User: The target is a zinc-ribbon domain-containing protein from Eubacteriales.

Target sequence: MDERVRELLDRVRGTALTVSEAAGTTARYAAKCAGQTVDIAKLNMKIFDLKSDINNLLREVGQTVYDTHLGRTADQSALEEKLGQIDQKNRAIDELKDRIAALKHAKECPACGASCGRDDKFCKSCGRPF

Starting minibinder: SEEEEREYERLLDELAIAFVEFLQNNPGAELRMRDDSGGRVKFRLDFPDGSERPANSAEEALELFRRIKRAQDQ

Predicted complex (target, then binder):
Amino acid sequence: MDERVRELLDRVRGTALTVSEAAGTTARYAAKCAGQTVDIAKLNMKIFDLKSDINNLLREVGQTVYDTHLGRTADQSALEEKLGQIDQKNRAIDELKDRIAALKHAKECPACGASCGRDDKFCKSCGRPF
Amino acid sequence: SEEEEREYERLLDELAIAFVEFLQNNPGAELRMRDDSGGRVKFRLDFPDGSERPANSAEEALELFRRIKRAQDQ
Repeated sequence: MDERVRELLDRVRGTALTVSEAAGTTARYAAKCAGQTVDIAKLNMKIFDLKSDINNLLREVGQTVYDTHLGRTADQSALEEKLGQIDQKNRAIDELKDRIAALKHAKECPACGASCGRDDKFCKSCGRPF
Repeated sequence: SEEEEREYERLLDELAIAFVEFLQNNPGAELRMRDDSGGRVKFRLDFPDGSERPANSAEEALELFRRIKRAQDQ
């Protein structure tokens, strides 16, 4: 594996976090732990999608608050529903971040190369004991 | 719905696999994901030669990755 592959792997983690914070972010992945890398890529895509949903909900909440400031009638039930949705999506993001952290504490099976948990007694892919 | 959620999960699985394979086969290429003003995720592939290929949805991105792979398998 050459130096470009190692650099791409490092950027994948940073790029995924940057995507959640700004537009125009780059994601790059390396093949060194292909199964684990695919799982992390999927989870980061889900996190990005959830953050996009939260941003849209926050814009709607802000519009409602501003309309109330201008003297317009606010639908309190709809506002509370949107806030509840934001809470649910934030909890989902936290759960996904925990899953990513668990994948990054993985070890490789010496027999088949699969990613396994640090504390696993057996390879989850081939069943070989560690 | 439950069916829509299953289809979304399948799409993400396929996209993640195709994306990792693309990066393995195209050193120096980059994928950019953006949240546009409509809340829609857009993709852009930037190649080392300066060319770029857009995709406006996950389905389009998946098809683009697969088309590139087929062309490279010759």

Every structure and outcome here is predicted, and none is measured.

Binder M33, in strand 1, rests against target M45 and F48. Is the M33A variant likely to gain or lose affinity?

Expert: Likely to lose affinity, so the start remains the working design. No reliable pose emerges, but alanine is presumably too short to cover these hydrophobic side chains.

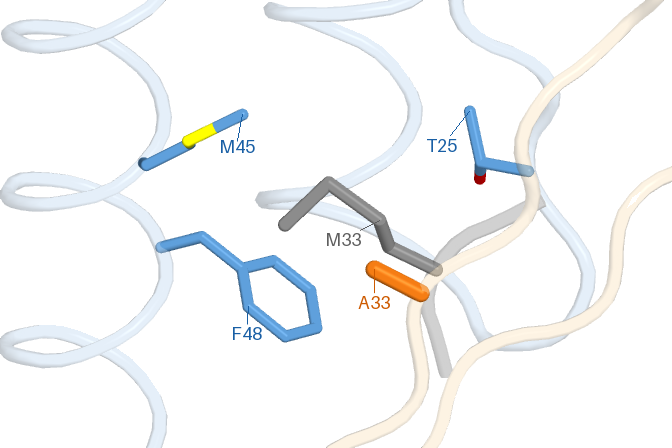
M33A overlaid on the starting pose, with the old side chain gray, the new one orange, and target T25, M45 and F48 blue. These views use one predicted model apiece and draw its polar contacts as dashes; some don't hold up in repeat predictions, and the text doesn't count them.

User: Binder E9, in helix 1, forms salt bridges with target K42 and K46. How does E9K compare with the working design?

Expert: It probably underperforms. Its placement is uncertain, though a positive charge facing two lysines would plausibly turn attraction into repulsion.

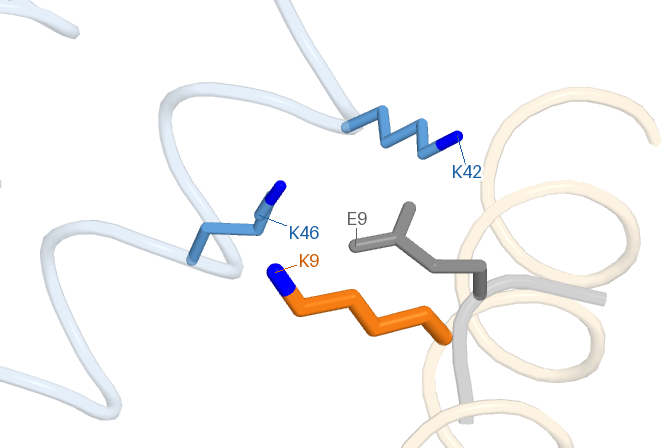
E9K overlaid near target K42 and K46.

User: Binder E9 pairs with those lysines, V20 touches target T37 and V38, and binder M33 meets target M45 and F48. Is combining E9Y, V20F and M33S likely to harm binding?

Expert: Yes, likely harmful. The variant cannot be placed reliably. Lost charge pairing, crowding and reduced hydrophobic cover could each contribute, and their effects cannot be separated.

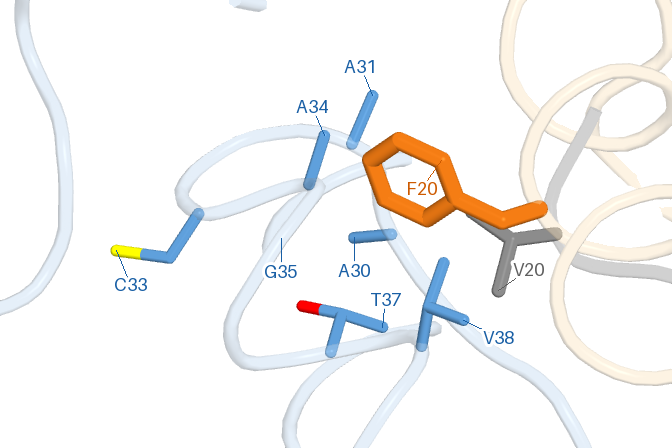
V20F overlaid near target A34, T37 and V38.

User: Binder R32 has no steady partner, while M33 and V41 share target F48. Do R32V, M33V and V41F together leave binding unchanged?

Expert: No, predicted binding goes down, with no dependable pose. Shrinking one side chain and enlarging another may spoil the fit around target F48.

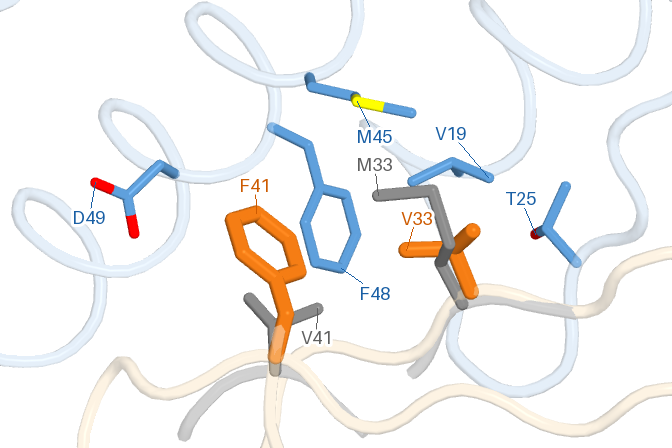
M33V and V41F overlaid near target M45 and F48.

User: Binder A16, in helix 1, lies against target K42. Which direction does binding move with A16V?

Expert: Downward, in the prediction. The contacts are unresolved, but branched valine may be too bulky where the two helices meet.

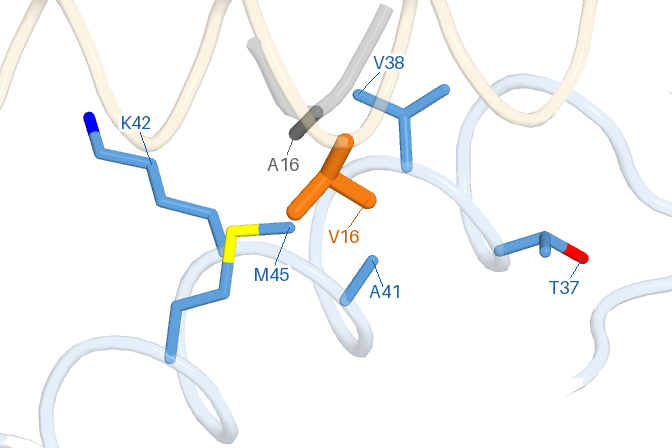
A16V overlaid near target V38, A41 and K42.

User: Binder A58, in helix 2, makes no lasting target contact. True or false: A58F binds less tightly than the working design.

Expert: False; it is predicted to bind more tightly and becomes the working design. F58 reaches target D49, the binder shifts, and its A16 gains contact with target V38. The large ring probably spans a gap that alanine leaves open.

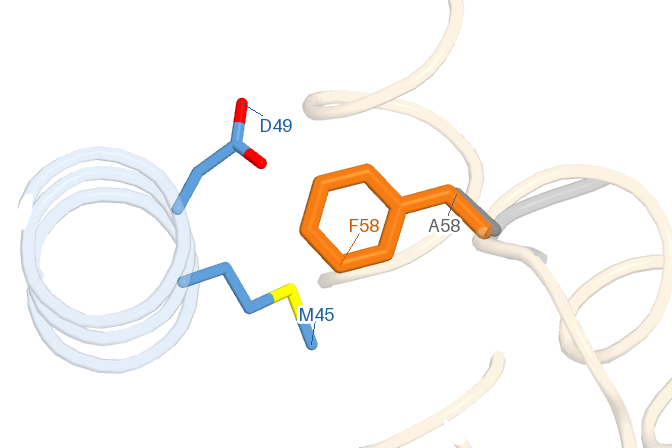
A58F in the new pose, beside target M45 and D49.

User: Binder Y8, in helix 1, touches target D49 and hydrogen-bonds to it. Is Y8L likely to gain or lose affinity?

Expert: Likely to lose a great deal. No trustworthy pose results. Leucine cannot replace the hydroxyl's hydrogen bond and is probably a poor neighbour for a carboxylate.

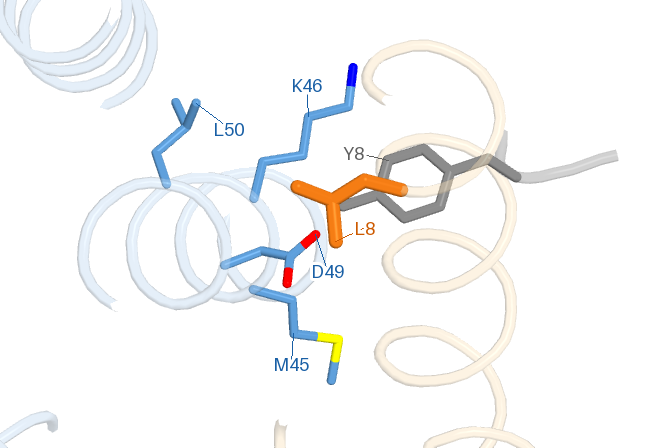
Y8L overlaid near target K46 and D49.

User: Binder F58 leans on target D49. Evaluate F58P against the working design.

Expert: It probably underperforms, so F58 stays. Proline holds no steady contact. In the shifted pose, binder E30 gains a salt bridge to target R28, but binder A16 and V20 lose target V38 and T37, respectively. Losing the ring is the likely cost, perhaps alongside backbone strain.

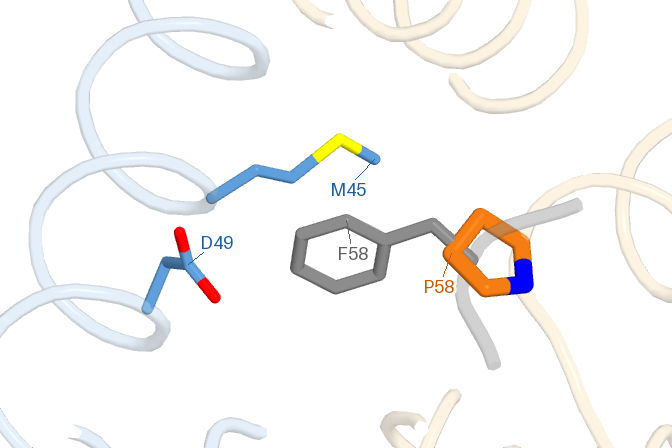
F58P beside target M45 and D49.

User: Binder R32 lacks a steady partner, and F58 touches target D49. Binder D35 hydrogen-bonds to target S52 and N55 and pairs with R59. Is combining R32E, D35V and F58Y likely to be harmful?

Expert: No, likely beneficial, and all three enter the working design. E32 forms a salt bridge with target R28. V35 meets target F48 and makes a backbone hydrogen bond with T25. Y58 touches target M45 and D49, hydrogen-bonding to D49 and the M45 backbone.

As the pose shifts, binder L23 reaches target Y29 and A30, and binder E30 pairs with target R28. Charge matching, hydrophobic cover and the added hydroxyl may all help, but no replacement can be credited alone.

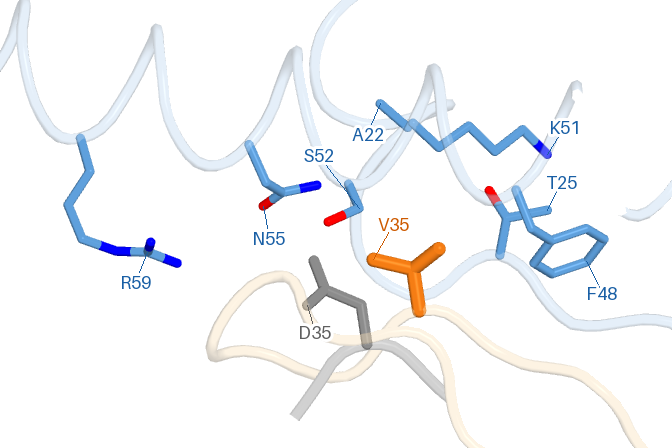
D35V among target T25, F48, S52, N55 and R59.

User: Binder F19, in helix 1, nestles among target Y29, A41 and M45. Does F19Y leave binding unchanged?

Expert: No, modelled binding falls sharply. Y19 keeps target A41 and M45 but loses Y29. Binder L23, G38 and Y58 also lose contacts with target A30, R59 and M45, respectively. This largely nonpolar pocket probably accommodates a hydroxyl poorly.

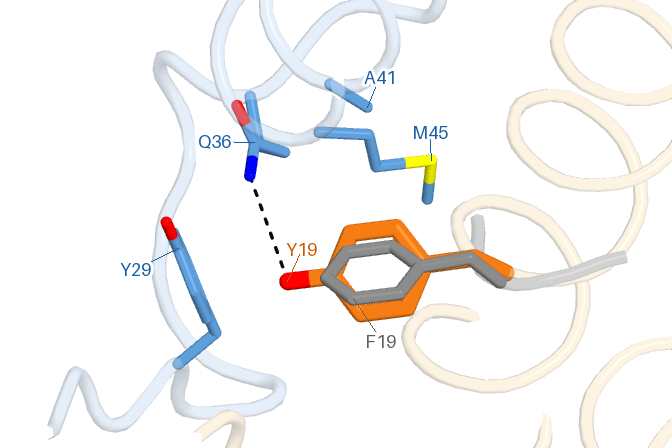
F19Y among target Y29, A41 and M45.

User: Binder R34, in strand 1, rests on target T26. Which direction does binding move with R34M?

Expert: Steeply downward, as computed. Methionine only grazes target T26, and binder V35 loses its backbone bond to target T25 while gaining contact with N55. Arginine may help hold the two chains aligned here.

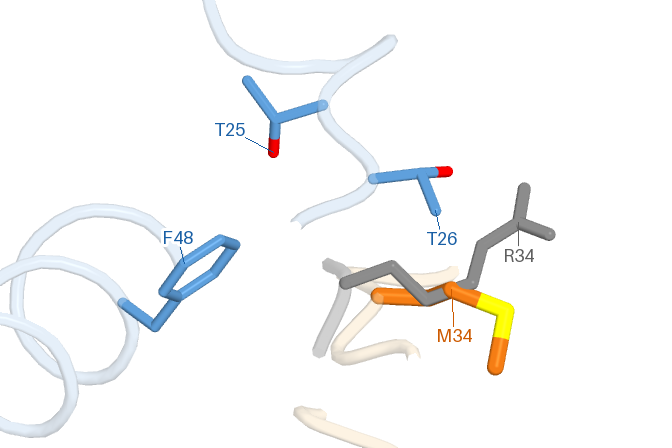
R34M near target T25, T26 and F48.

User: Binder Y8 still hydrogen-bonds to target D49. True or false: Y8R binds less tightly than the working design.

Expert: True, it is expected to bind less tightly. R8 forms salt bridges with target D49 and D53, and contacts appear around target A30 and A31. However, binder L12 loses target K42 and K46, and binder L23 loses target Y29. The new charge pairs apparently fail to repay the lost packing.

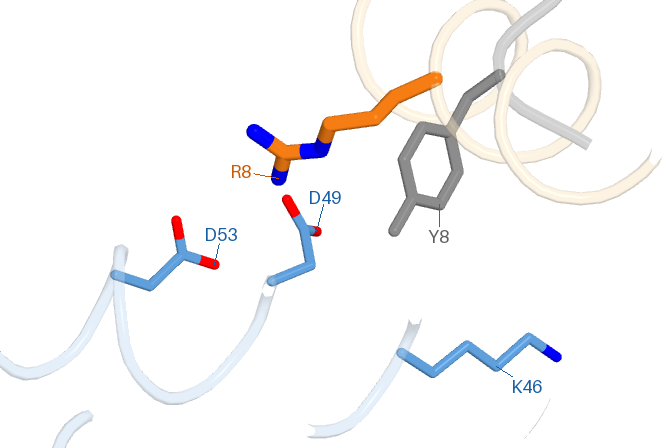
Y8R near target K46, D49 and D53.

User: Binder L23, in helix 1, touches target Y29 and A30. Is L23W likely to gain or lose affinity?

Expert: Likely to lose heavily. Tryptophan keeps both partners and adds target A31, so the contacts do not explain the loss. Its bulk may fit awkwardly.

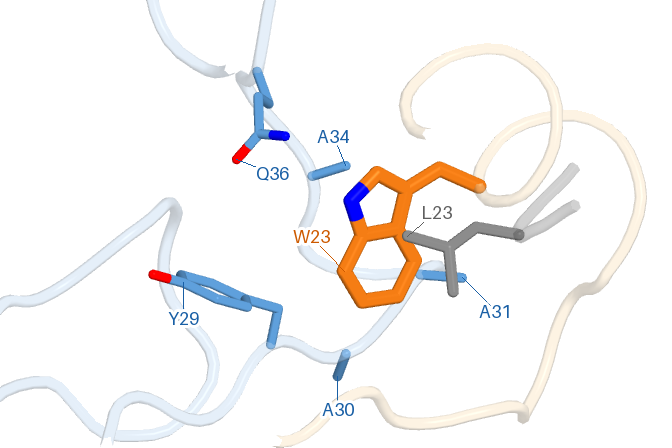
L23W beside target Y29, A30 and A31.

User: Binder Y58 touches and hydrogen-bonds to target M45 and D49. Evaluate Y58P against the working design.

Expert: It probably underperforms by a wide margin, and no clear pose emerges. Proline removes both ring and hydroxyl, consistent with this site favoring an aromatic side chain.

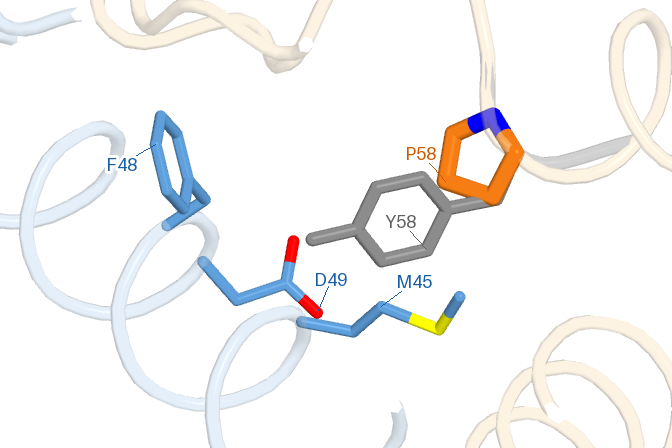
Y58P overlaid near target M45, F48 and D49.

User: Binder M33 now touches target Y29, M45 and F48 and shares a backbone hydrogen bond with A27. Is M33I likely to be harmful?

Expert: No, likely neutral, and the working design keeps methionine. Isoleucine retains all those partners except target M45, while binder S37 loses its backbone bond to target R59. A sizeable hydrophobic side chain against the two rings seems sufficient.

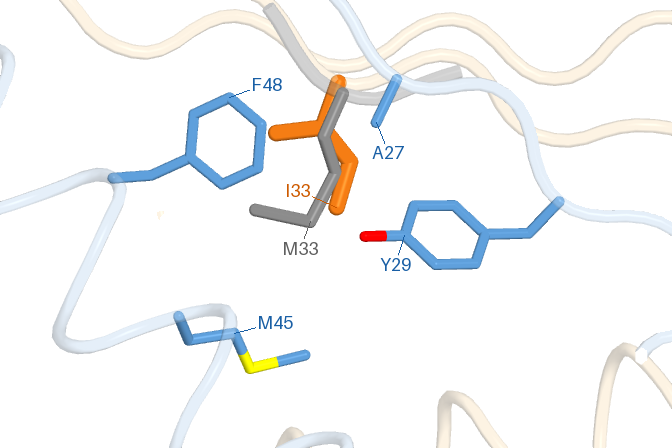
M33I among target A27, Y29, M45 and F48.

User: Binder A16 touches target A41 and K42, binder L23 meets target Y29 and A30, and binder E30 pairs with target R28. Do A16L, L23H and E30D together leave binding unchanged?

Expert: No, predicted binding drops greatly, leaving the pose uncertain. Crowding at binder position 16 would fit the A16V result, but the more polar histidine and shorter aspartate could also matter.

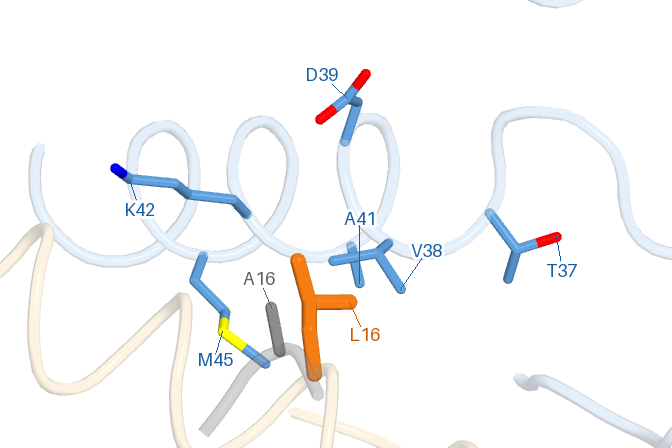
A16L overlaid near target V38, A41 and K42.

User: Binder L31, in strand 1, lies against target Y29, and their backbones hydrogen-bond. Which direction does binding move with L31I?

Expert: Upward, by prediction, so I31 joins the working design. The backbone bond persists while the packing against target Y29 disappears, so contacts do not explain the gain. Isoleucine's preference for strands may steady the pairing.

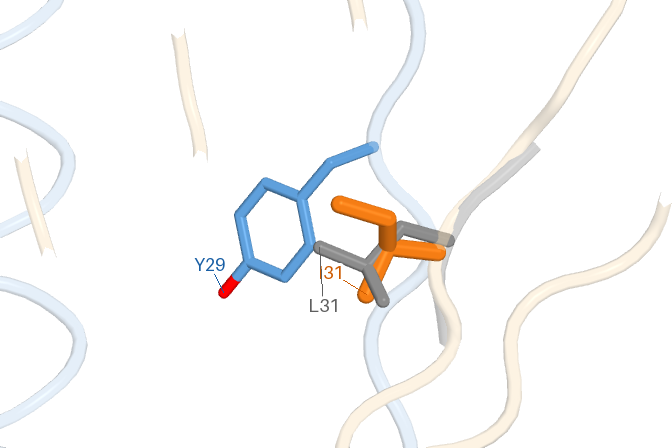
L31I beside target Y29.

User: Binder E9 pairs with target K42 and K46, and binder E30 with target R28. Binder M33 covers target Y29, M45 and F48. True or false: the variant with E9D, E30W and M33N binds less tightly than the working design.

Expert: True, its predicted binding is far weaker. D9 reaches only target K42, and W30 merely brushes target Y29 and A30. N33 keeps target F48 and the A27 backbone bond but loses Y29 and M45. Target R28 loses its salt bridges to binder positions 30 and 46. Poorer charge pairing and hydrophobic cover may both contribute.

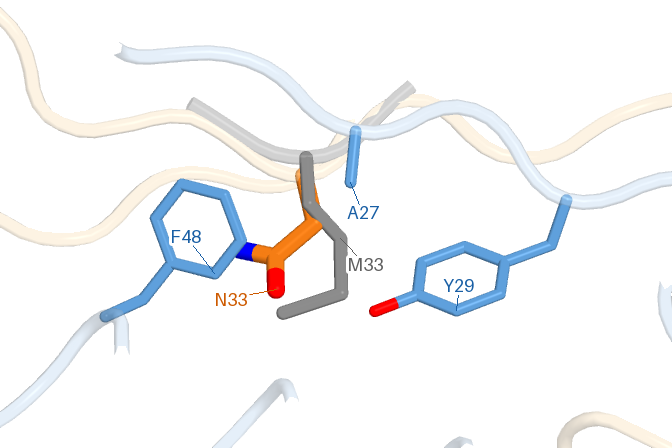
M33N in the new pose, near target A27, Y29 and F48.

User: Which design ranks best overall?

Expert: The one carrying L31I, R32E, D35V and A58Y, which is predicted to bind far better than the start.

Final sequence: SEEEEREYERLLDELAIAFVEFLQNNPGAEIEMRVDSGGRVKFRLDFPDGSERPANSYEEALELFRRIKRAQDQ

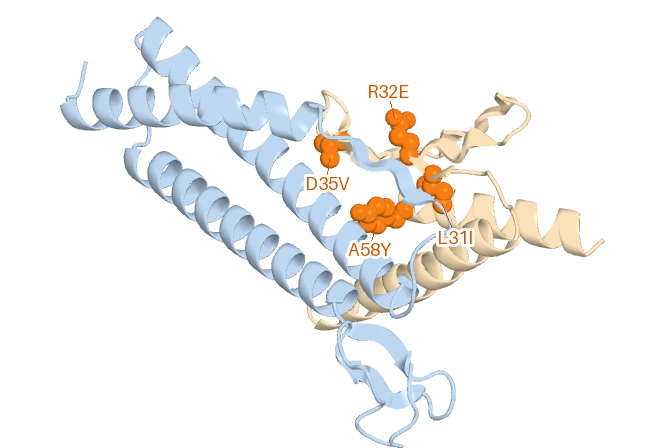
The final complex, with the target pale blue, the binder pale orange and side chains that differ from the start as orange spheres.

User: What does this target want from a binder?

Expert: Along binder helix 1, the predictions favor tyrosine at 8 for target D49, glutamate at 9 for target K42 and K46, and a small residue at 16. Phenylalanine at 19 and leucine at 23 suit the surface around target Y29. In helix 2, they favor an aromatic residue at 58 that reaches target D49.

Binder strand 1 pairs with the backbone of target A27 and Y29. Here the predictions favor isoleucine at 31, methionine or isoleucine at 33, and arginine at 34. The best design also places acidic residues at 30, 32 and 46 around target R28, and valines at 35 and 41 against target F48, though none of these is tested alone.

In the binder, the predictions argue against leucine or arginine at 8, charge reversal at 9, extra bulk at 16 or 23, a hydroxyl at 19, alanine at 33, methionine at 34 and proline at 58.